The target is sulfurtransferase complex subunit TusC.

Target sequence: MTEPTPSDLLVILRHGPHGTNWLREGLDAALVAAAFGRRVSLLFMGEGVTALLRGQQAGPLGQKGTSATLEMLEMYDIETLLVEEAALERFGLTEADLMLPVRRLSAEAISRQPGAHRLVLTF

Starting nanobody, numbered sequentially along the chain: EVQLVESGGGLVQPGGSLRLSCAASGRTFSSYVMAWYRQAPGKGRELVAGIIPVGLALYADSVKGRFTISRDNAKNTLYLQMNSLRPEDTAVYYCAAVLPSALIGKGVGDSAWDYWGQGTLVTVSS

Backbone model:
């Protein structure tokens, strides 16, 4: 794929796969928007970057299928996966630790994301 | 079993308004993705508007600014407020519903929607 095209919807995901349903709700919103024909980008920030770690297992709160949900993104043509570079650094993670290809964004690049999209949702 | 029943269709002049309703029976759809589709004579069915459980409303470009989708979970009813109607809005309008989790388990395809209503006819004619 060439560089991502600016999308209609940016979904910002700030929570990991454990402890709450916020990640699932955000992923569901993204998948549904894509099913409606919208171009969707995902931005994983803060604790949200941990959602992309390889080897995730269903947690005790029933967040089953988070890994399967992430694998479904390509089937819905959601190919723009952005991550907060600073969050990866804070968690000691590199791209090799992640289950999907991502684009790392500096804080400056992140600040420009809302203006590049018609709609932004934060989870 | 589960039924979705549309109502509110009719004949209206260009520039007029109609409000469609989709009453769900047999179960509560508060956790469902719901949508309005329309099909003009001789054409394929197309998405008009959708609403997801968290309340995000999504619209086809052709109706954005004129149509408003909403839901009342207490009444288990989906609405489509249609304003500034045009002759090209003439179609049979259908409501549809699916659980978000079912999309994850089924993959991509036209069969993503588990439930469909029977449709209600909207005719916009001068």
């Amino acid at each position: 794929m060439t560089e991502p095209t600016p999308s209609d919807l940016l979904v910002i995901l700030r929570h990991g796969p454990h402890g709450t349903n916020w990640l699932r709700e955000g992923l569901d919103a993204a998948l549904v928007a894509a099913a409606f024909g919208r171009r969707v980008s995902l931005l994983f920030m803060g604790e949200g970057v941990t959602a992309l770690l390889r080897g995730q297992q269903a947690g005790p709160l029933g967040q089953k299928g988070t890994s399967a949900t992430l694998e479904m993104l390509e089937m819905y043509d959601i190919e723009t996966l952005l991550v907060e570079e600073a969050a990866l650094e804070r968690f000691g993670l590199t791209e090799a630790d992640l289950m999907l290809p991502v684009r790392r964004l500096s804080a400056e690049a992140i600040s420009r994301q809302p203006g590049a999209h018609r709609l932004v949702l934060t989870f | 079993e589960v039924q979705l029943v549309e109502s509110g269709g009719g004949l209206v002049q260009p520039g007029g308004s109609l409000r469609l309703s989709c009453a769900a029976s047999g179960r509560t759809f508060s956790s469902y993705v719901m949508a309005w589709y329309r099909q003009a004579p001789g054409k394929g069915r197309e998405l008009v508007a959708g609403i997801i459980p968290v309340g995000l409303a999504l619209y086809a470009d052709s109706v954005k600014g004129r149509f408003t989708i909403s839901r009342d979970n207490a009444k288990n009813t989906l609405y489509l407020q249609m304003n500034s109607l045009r002759p090209e809005d003439t179609a049979v309008y259908y409501c549809a519903a699916v659980l978000p989790s079912a999309l994850i388990g089924k993959g991509v395809g036209d069969s993503a929607w588990d439930y469909w209503g029977q449709g209600t006819l909207v005719t916009v004619s001068s």

All structures and outcomes described here are model predictions, and none comes from an experiment.

## Round 1: Ile52Ser

Ile52, in the binder's CDR2 loop, rests against Ala29 and Val32 on a target helix. Ile52Ser is disfavored by the calculation, so the starting design remains the parent, the design on which the next change is made. The variant cannot be placed reliably on the target. Small, polar serine probably leaves this nonpolar patch poorly covered.

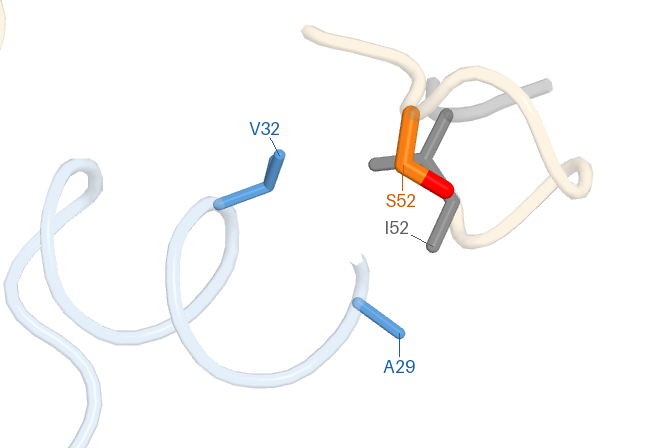
Ile52Ser, with the old side chain in gray, the new one in orange and target Ala29 and Val32 in blue. Throughout, dashed lines are the polar contacts of just the one model drawn; some don't hold up in repeat predictions, and the text doesn't count them.

## Round 2: Gly107Tyr

Gly107Tyr adds a large side chain to a CDR3 residue whose backbone hydrogen-bonds to target Tyr76. The calculation disfavors it and finds no dependable binding arrangement. The ring may lack room, or the loop may need a backbone shape that glycine adopts more easily.

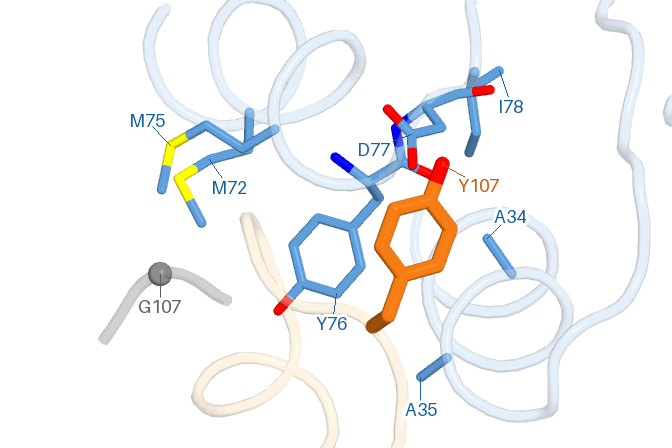
Gly107Tyr laid onto the parent's pose, near target Ala35, Met72, Met75 and Tyr76.

## Round 3: Val33Met/Ile104Val

Val33Met/Ile104Val lengthens a CDR1 residue touching target Val32 and Phe36, and shortens a CDR3 residue touching target Leu31 and Met72. The pair is disfavored, and its position on the target is uncertain. Crowding by methionine and lost packing by valine are both plausible, but this round cannot separate them.

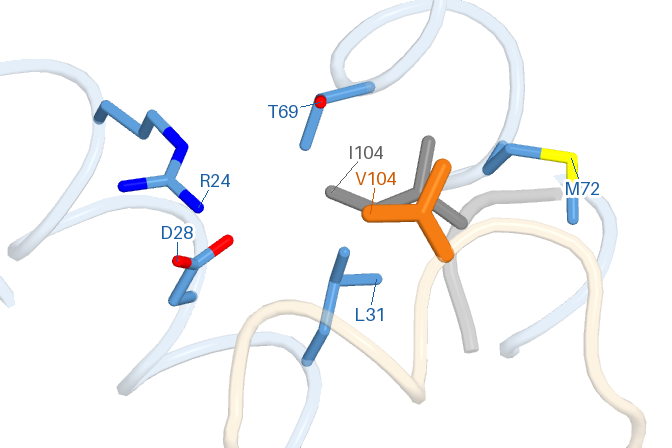
Ile104Val, with target residues including Asp28, Leu31 and Met72.

## Round 4: Leu58Trp

In CDR2, Leu58 lies against target Ala33, Phe36 and Arg38. The calculation disfavors Leu58Trp. No trustworthy complex emerges, so it is only an inference that tryptophan's fused rings are too bulky for the site.

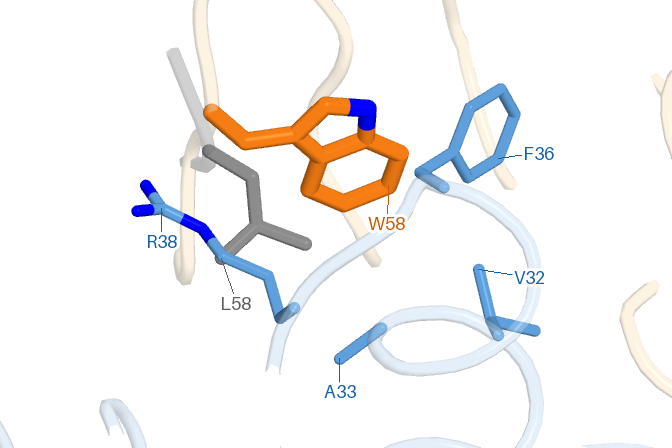
Leu58Trp beside target Val32, Ala33, Phe36 and Arg38.

## Round 5: Ile52Tyr

Ile52Tyr puts an aromatic ring where the binder's isoleucine meets target Ala29 and Val32. This change is disfavored, leaving the binder without a well-defined placement. Since both a smaller and a larger residue lose to isoleucine, the helix surface seems to suit a medium-sized, fully nonpolar side chain.

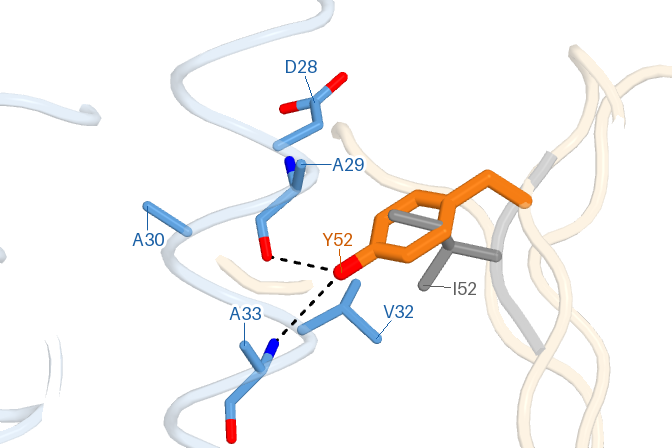
Ile52Tyr with target Ala29, Val32 and their neighbors.

## Round 6: Met34Tyr/Leu103Thr

Met34Tyr/Leu103Thr alters a CDR1 residue with no consistent target contact and a CDR3 residue that touches target Val32. Together the changes are disfavored by the calculation, and no reliable contacts can be read. Threonine may cover the target valine less well, or tyrosine may disturb the nanobody's own packing.

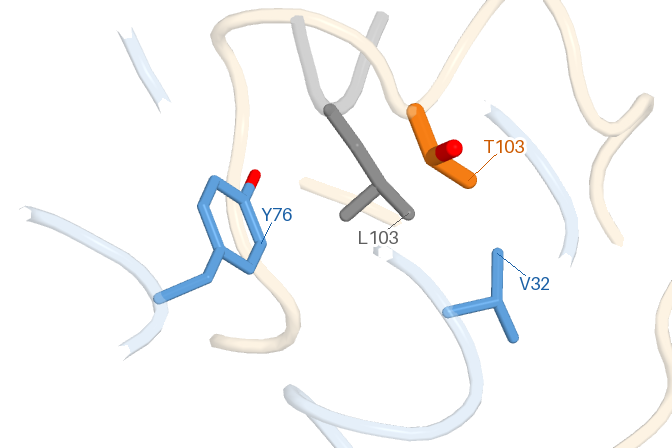
Leu103Thr near target Val32 and Tyr76.

## Round 7: Val54Phe

Val54 in CDR2 contacts Phe123 on a target strand, and Val54Phe makes it aromatic too. The calculation favors the parent over this variant, whose docking is unresolved. Aromatic rings can pair well, but they need space and a suitable angle, which this position may not offer.

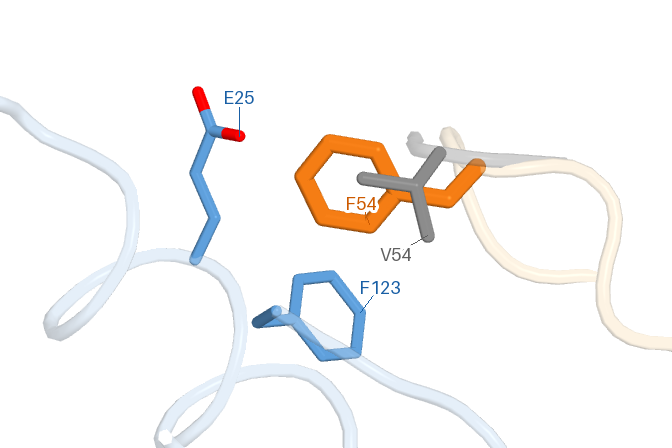
Val54Phe with target Glu25 and Phe123.

## Round 8: Gly105Ala

Gly105Ala adds a methyl group to a CDR3 residue that makes no persistent contact with the target. It is favored by the calculation, and the variant becomes the parent.

Alanine makes no persistent contact either, and the backbone hydrogen bond from binder Gly107 to target Tyr76 is lost, so these contacts do not explain the gain. However, the neighboring Ile104 now reaches target Asp28 and Val32 and forms a backbone hydrogen bond with Tyr76. Alanine, being less flexible than glycine, may settle the loop in a better-fitting shape.

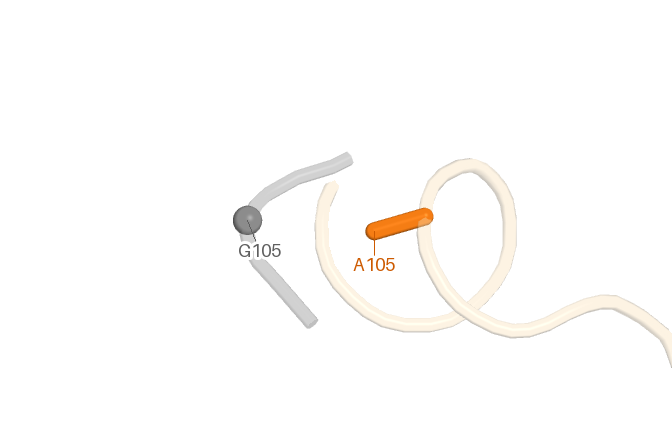
Gly105Ala, with the old binder laid onto the new pose and no target residue close enough to draw.

## Round 9: Ile104Lys

Ile104Lys brings a positive charge to the binder position that lies among target Asp28, Leu31, Val32 and Met72 and has a backbone hydrogen bond with Tyr76. The calculation strongly disfavors it and yields no credible complex. Lysine could in principle pair with the aspartate, but the surroundings are mostly nonpolar, and burying a charge there is probably costly.

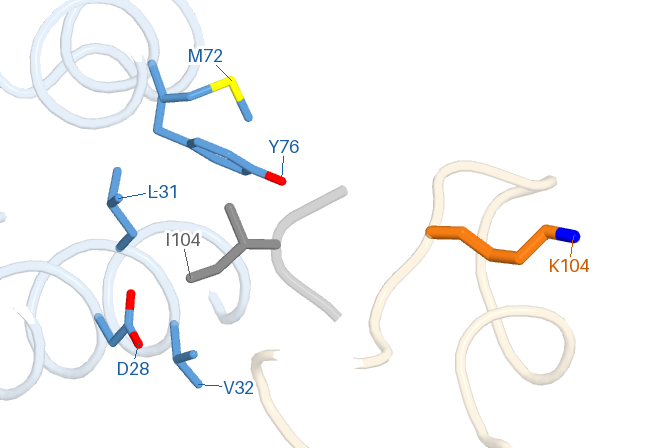
Ile104Lys laid onto the parent's pose, among target Asp28, Leu31, Val32, Met72 and Tyr76.

## Round 10: Leu56Asn

Leu56 in CDR2 leans on Leu119 of a target strand. Leu56Asn, which keeps a similar size but introduces a polar amide, is heavily disfavored. The model no longer settles on a binding position. A likely reason is that the amide must shed water to face a leucine that offers no hydrogen bond in return.

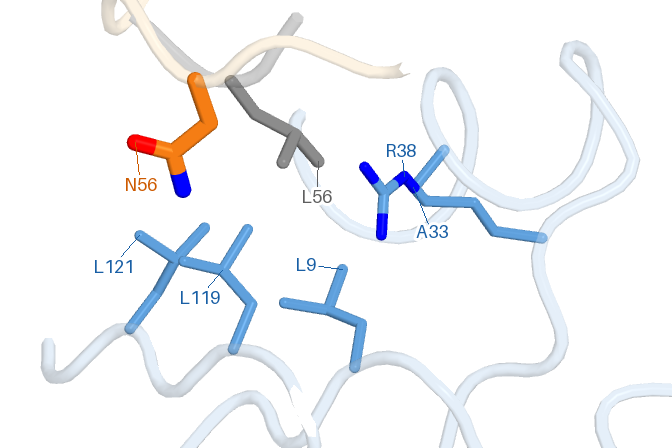
Leu56Asn with target residues including Leu9, Leu119 and Leu121.

## Round 11: Pro100Gly

Pro100Gly replaces a CDR3 proline that only grazes target Asp28 and Val32. The change is disfavored by a wide margin, and the binder's placement becomes uncertain. Such light contact hardly explains so large an effect. Proline restricts the backbone while glycine frees it, so the proline may serve mainly to shape the loop.

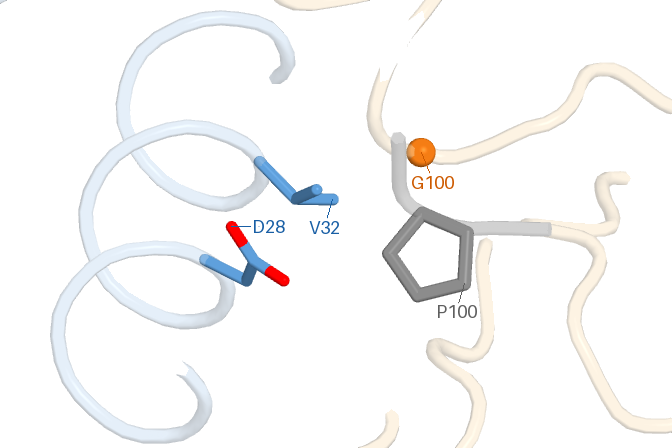
Pro100Gly beside target Asp28 and Val32.

## Round 12: Leu56Tyr

Leu56Tyr enlarges the binder residue that meets target Leu119. The calculation is essentially indifferent, and the parent keeps leucine. Tyrosine retains that contact and also reaches target Leu9 and Ala33, so touching more residues does not guarantee a better design. Taken with the asparagine result, this suggests that the position needs ample nonpolar surface, whether aliphatic or aromatic.

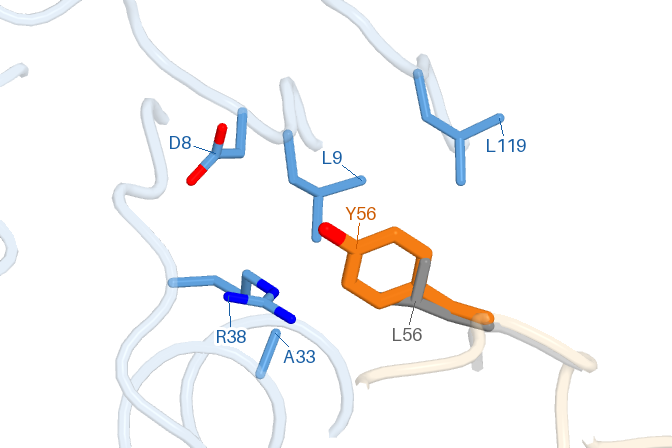
Leu56Tyr with target residues including Leu9, Ala33 and Leu119.

## Round 13: Leu103Ile/Gly109Ser

Both parts of Leu103Ile/Gly109Ser fall in CDR3, where the parent's Leu103 touches target Val32 and Phe36 and its Gly109 has no regular target contact. The calculation favors the pair, and both changes are carried forward.

Ile103 stays against target Val32, leaves Phe36 and gains a backbone hydrogen bond with Tyr76, while binder Ser109 finds no regular partner on the target. Either isoleucine's branching near the backbone or the removal of a glycine could steady the loop, and neither can be credited alone.

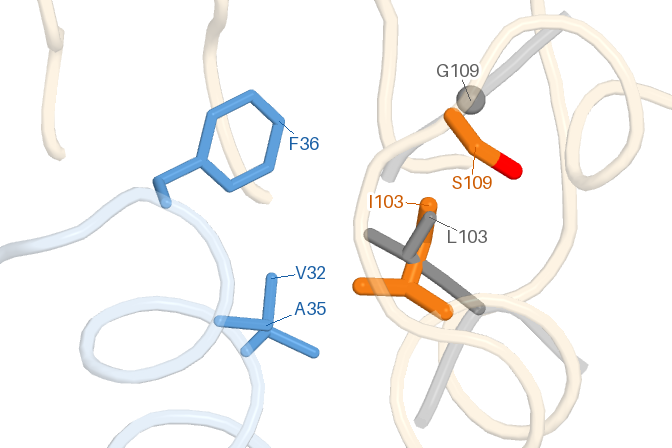
Leu103Ile/Gly109Ser with target Val32, Ala35 and Phe36.

## Round 14: Leu58Phe

In the current parent, Leu58 contacts target Phe36 and Arg38 but no longer Ala33. Leu58Phe is favored by the calculation and joins the parent. Phenylalanine keeps the existing contacts and reaches Ala33 again. Its flat ring plausibly suits both the target's phenyl ring and the arginine side chain, without the bulk of the tryptophan tried on the starting design.

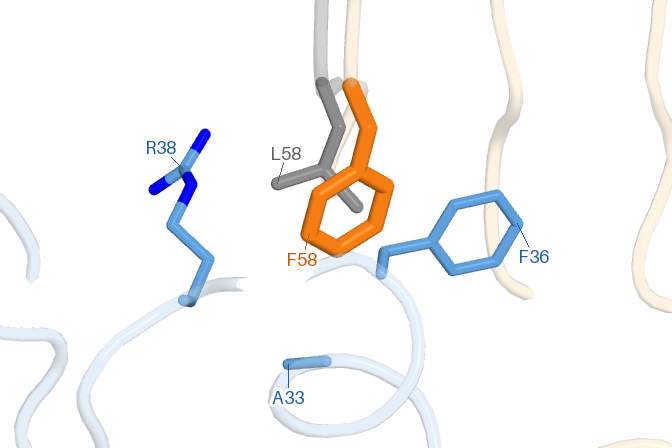
Leu58Phe beside target Ala33, Phe36 and Arg38.

## Round 15: Phe58Ile

Phe58Ile exchanges the ring spanning target Ala33, Phe36 and Arg38 for a branched aliphatic group. The result is disfavored, and Phe58 stays. Isoleucine still meets target Phe36 and Arg38 but misses Ala33, which suggests that reach and shape matter here as well as hydrophobicity.

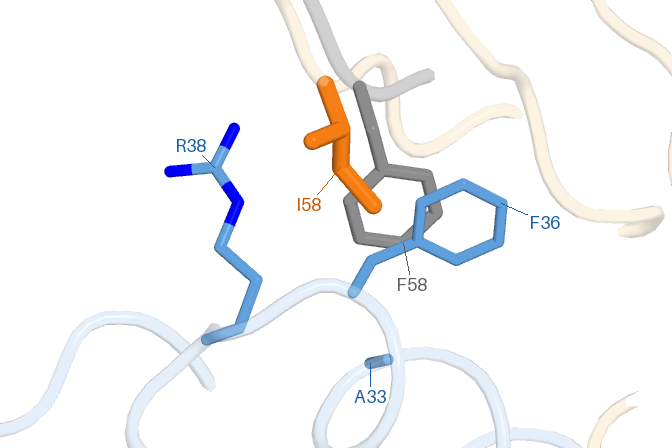
Phe58Ile beside target Ala33, Phe36 and Arg38.

## Round 16: Ile104Lys

Ile104Lys is now made on the updated parent, whose isoleucine still contacts target Asp28, Leu31, Val32 and Met72 and has the backbone hydrogen bond with Tyr76. Once more the calculation strongly disfavors it. This time the contacts can be read: the hydrogen bond survives, but the packing disappears and no salt bridge to target Asp28 forms. The value of this position therefore seems to lie largely in its nonpolar side chain.

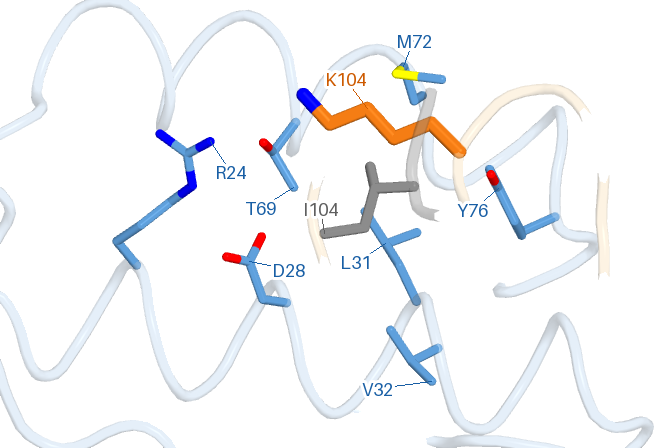
Ile104Lys among target residues including Asp28, Leu31, Val32, Met72 and Tyr76.

## Round 17: Phe58Val

Phe58Val places a short side chain where the binder's ring meets target Ala33, Phe36 and Arg38. It is disfavored relative to the parent. Like isoleucine, valine keeps the contacts with Phe36 and Arg38 and loses Ala33, probably because it is too short to span the site.

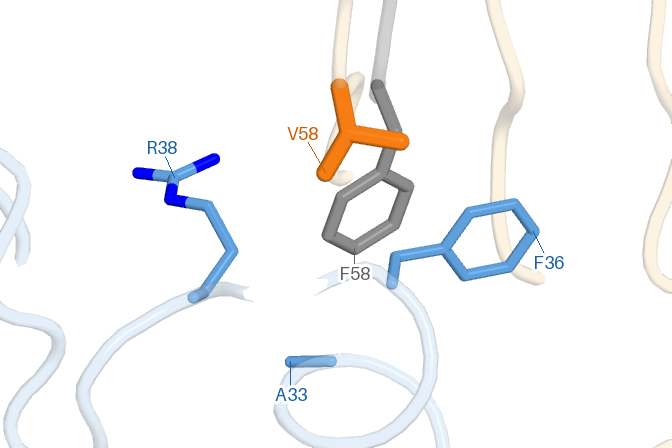
Phe58Val beside target Ala33, Phe36 and Arg38.

## Round 18: Phe58Val/Ile104Ala

Phe58Val/Ile104Ala removes the ring beside target Ala33, Phe36 and Arg38 and also trims the isoleucine lying among target Asp28, Leu31, Val32 and Met72. The calculation disfavors the combination sharply and cannot place it with confidence. Phe58Val alone is milder on the same parent, so the additional loss points to Ile104Ala, whose methyl group presumably leaves the nonpolar site underfilled.

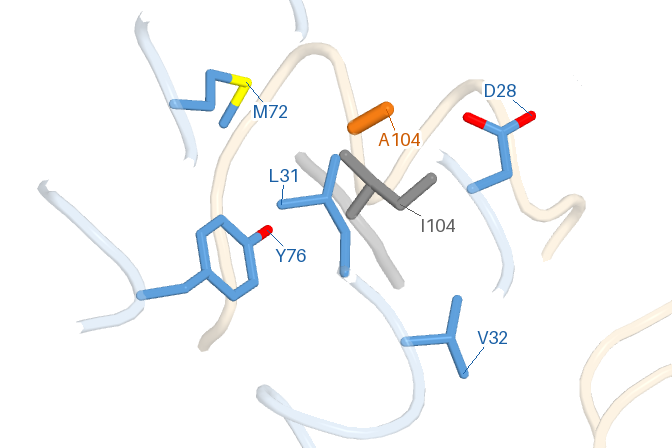
Ile104Ala among target Asp28, Leu31, Val32, Met72 and Tyr76.

## The resulting design

The best design is the parent established in round 14, carrying Leu58Phe/Leu103Ile/Gly105Ala/Gly109Ser. The calculation strongly favors it over the starting nanobody, although confidence in its predicted interface is only moderate.

Final sequence: EVQLVESGGGLVQPGGSLRLSCAASGRTFSSYVMAWYRQAPGKGRELVAGIIPVGLAFYADSVKGRFTISRDNAKNTLYLQMNSLRPEDTAVYYCAAVLPSAIIAKGVSDSAWDYWGQGTLVTVSS

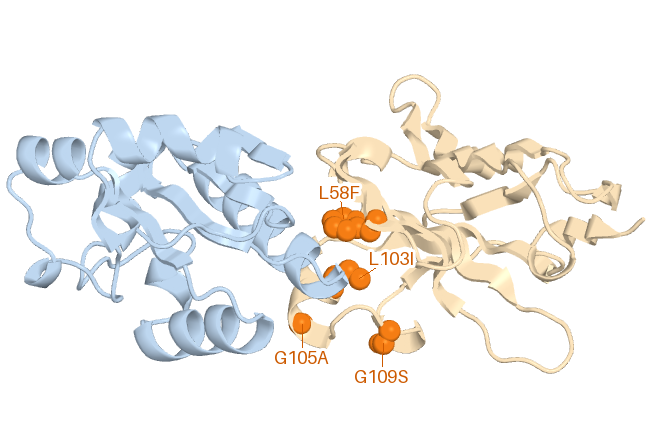
The final complex, with the target in pale blue, the binder in pale orange and the side chains that differ from the start as orange spheres.

## What the predictions favor against TusC

The predictions favor a binder that covers the target's helical face around Val32 and Phe36 with closely fitted nonpolar side chains. In CDR3, Ile104 is the best-supported anchor, lying against target Asp28, Leu31, Val32 and Met72. Both it and Ile103 form backbone hydrogen bonds with target Tyr76. Loop shape appears to matter too: the preferred CDR3 has Pro100, Ala105 and the Ile103/Ser109 pair, while retaining Gly107.

In CDR2, the calculation prefers phenylalanine at position 58, spanning target Ala33, Phe36 and Arg38, next to a backbone hydrogen bond between binder Ala57 and that arginine. Isoleucine suits position 52, valine suits 54, and leucine or tyrosine suits 56, with positions 54 and 56 reaching the target's strands. Binder Val33, Leu47, Val108 and Trp113 complete the cover around target Phe36, though none is tested alone.

The changes most clearly to avoid are lysine or alanine at binder position 104, a small polar residue at 56 and glycine at 100. Extra bulk is no general remedy, since tyrosine at 52 or 107, phenylalanine at 54 and tryptophan at 58 are all disfavored. The predictions favor nonpolar side chains sized to each site, carried on a CDR3 that holds its shape.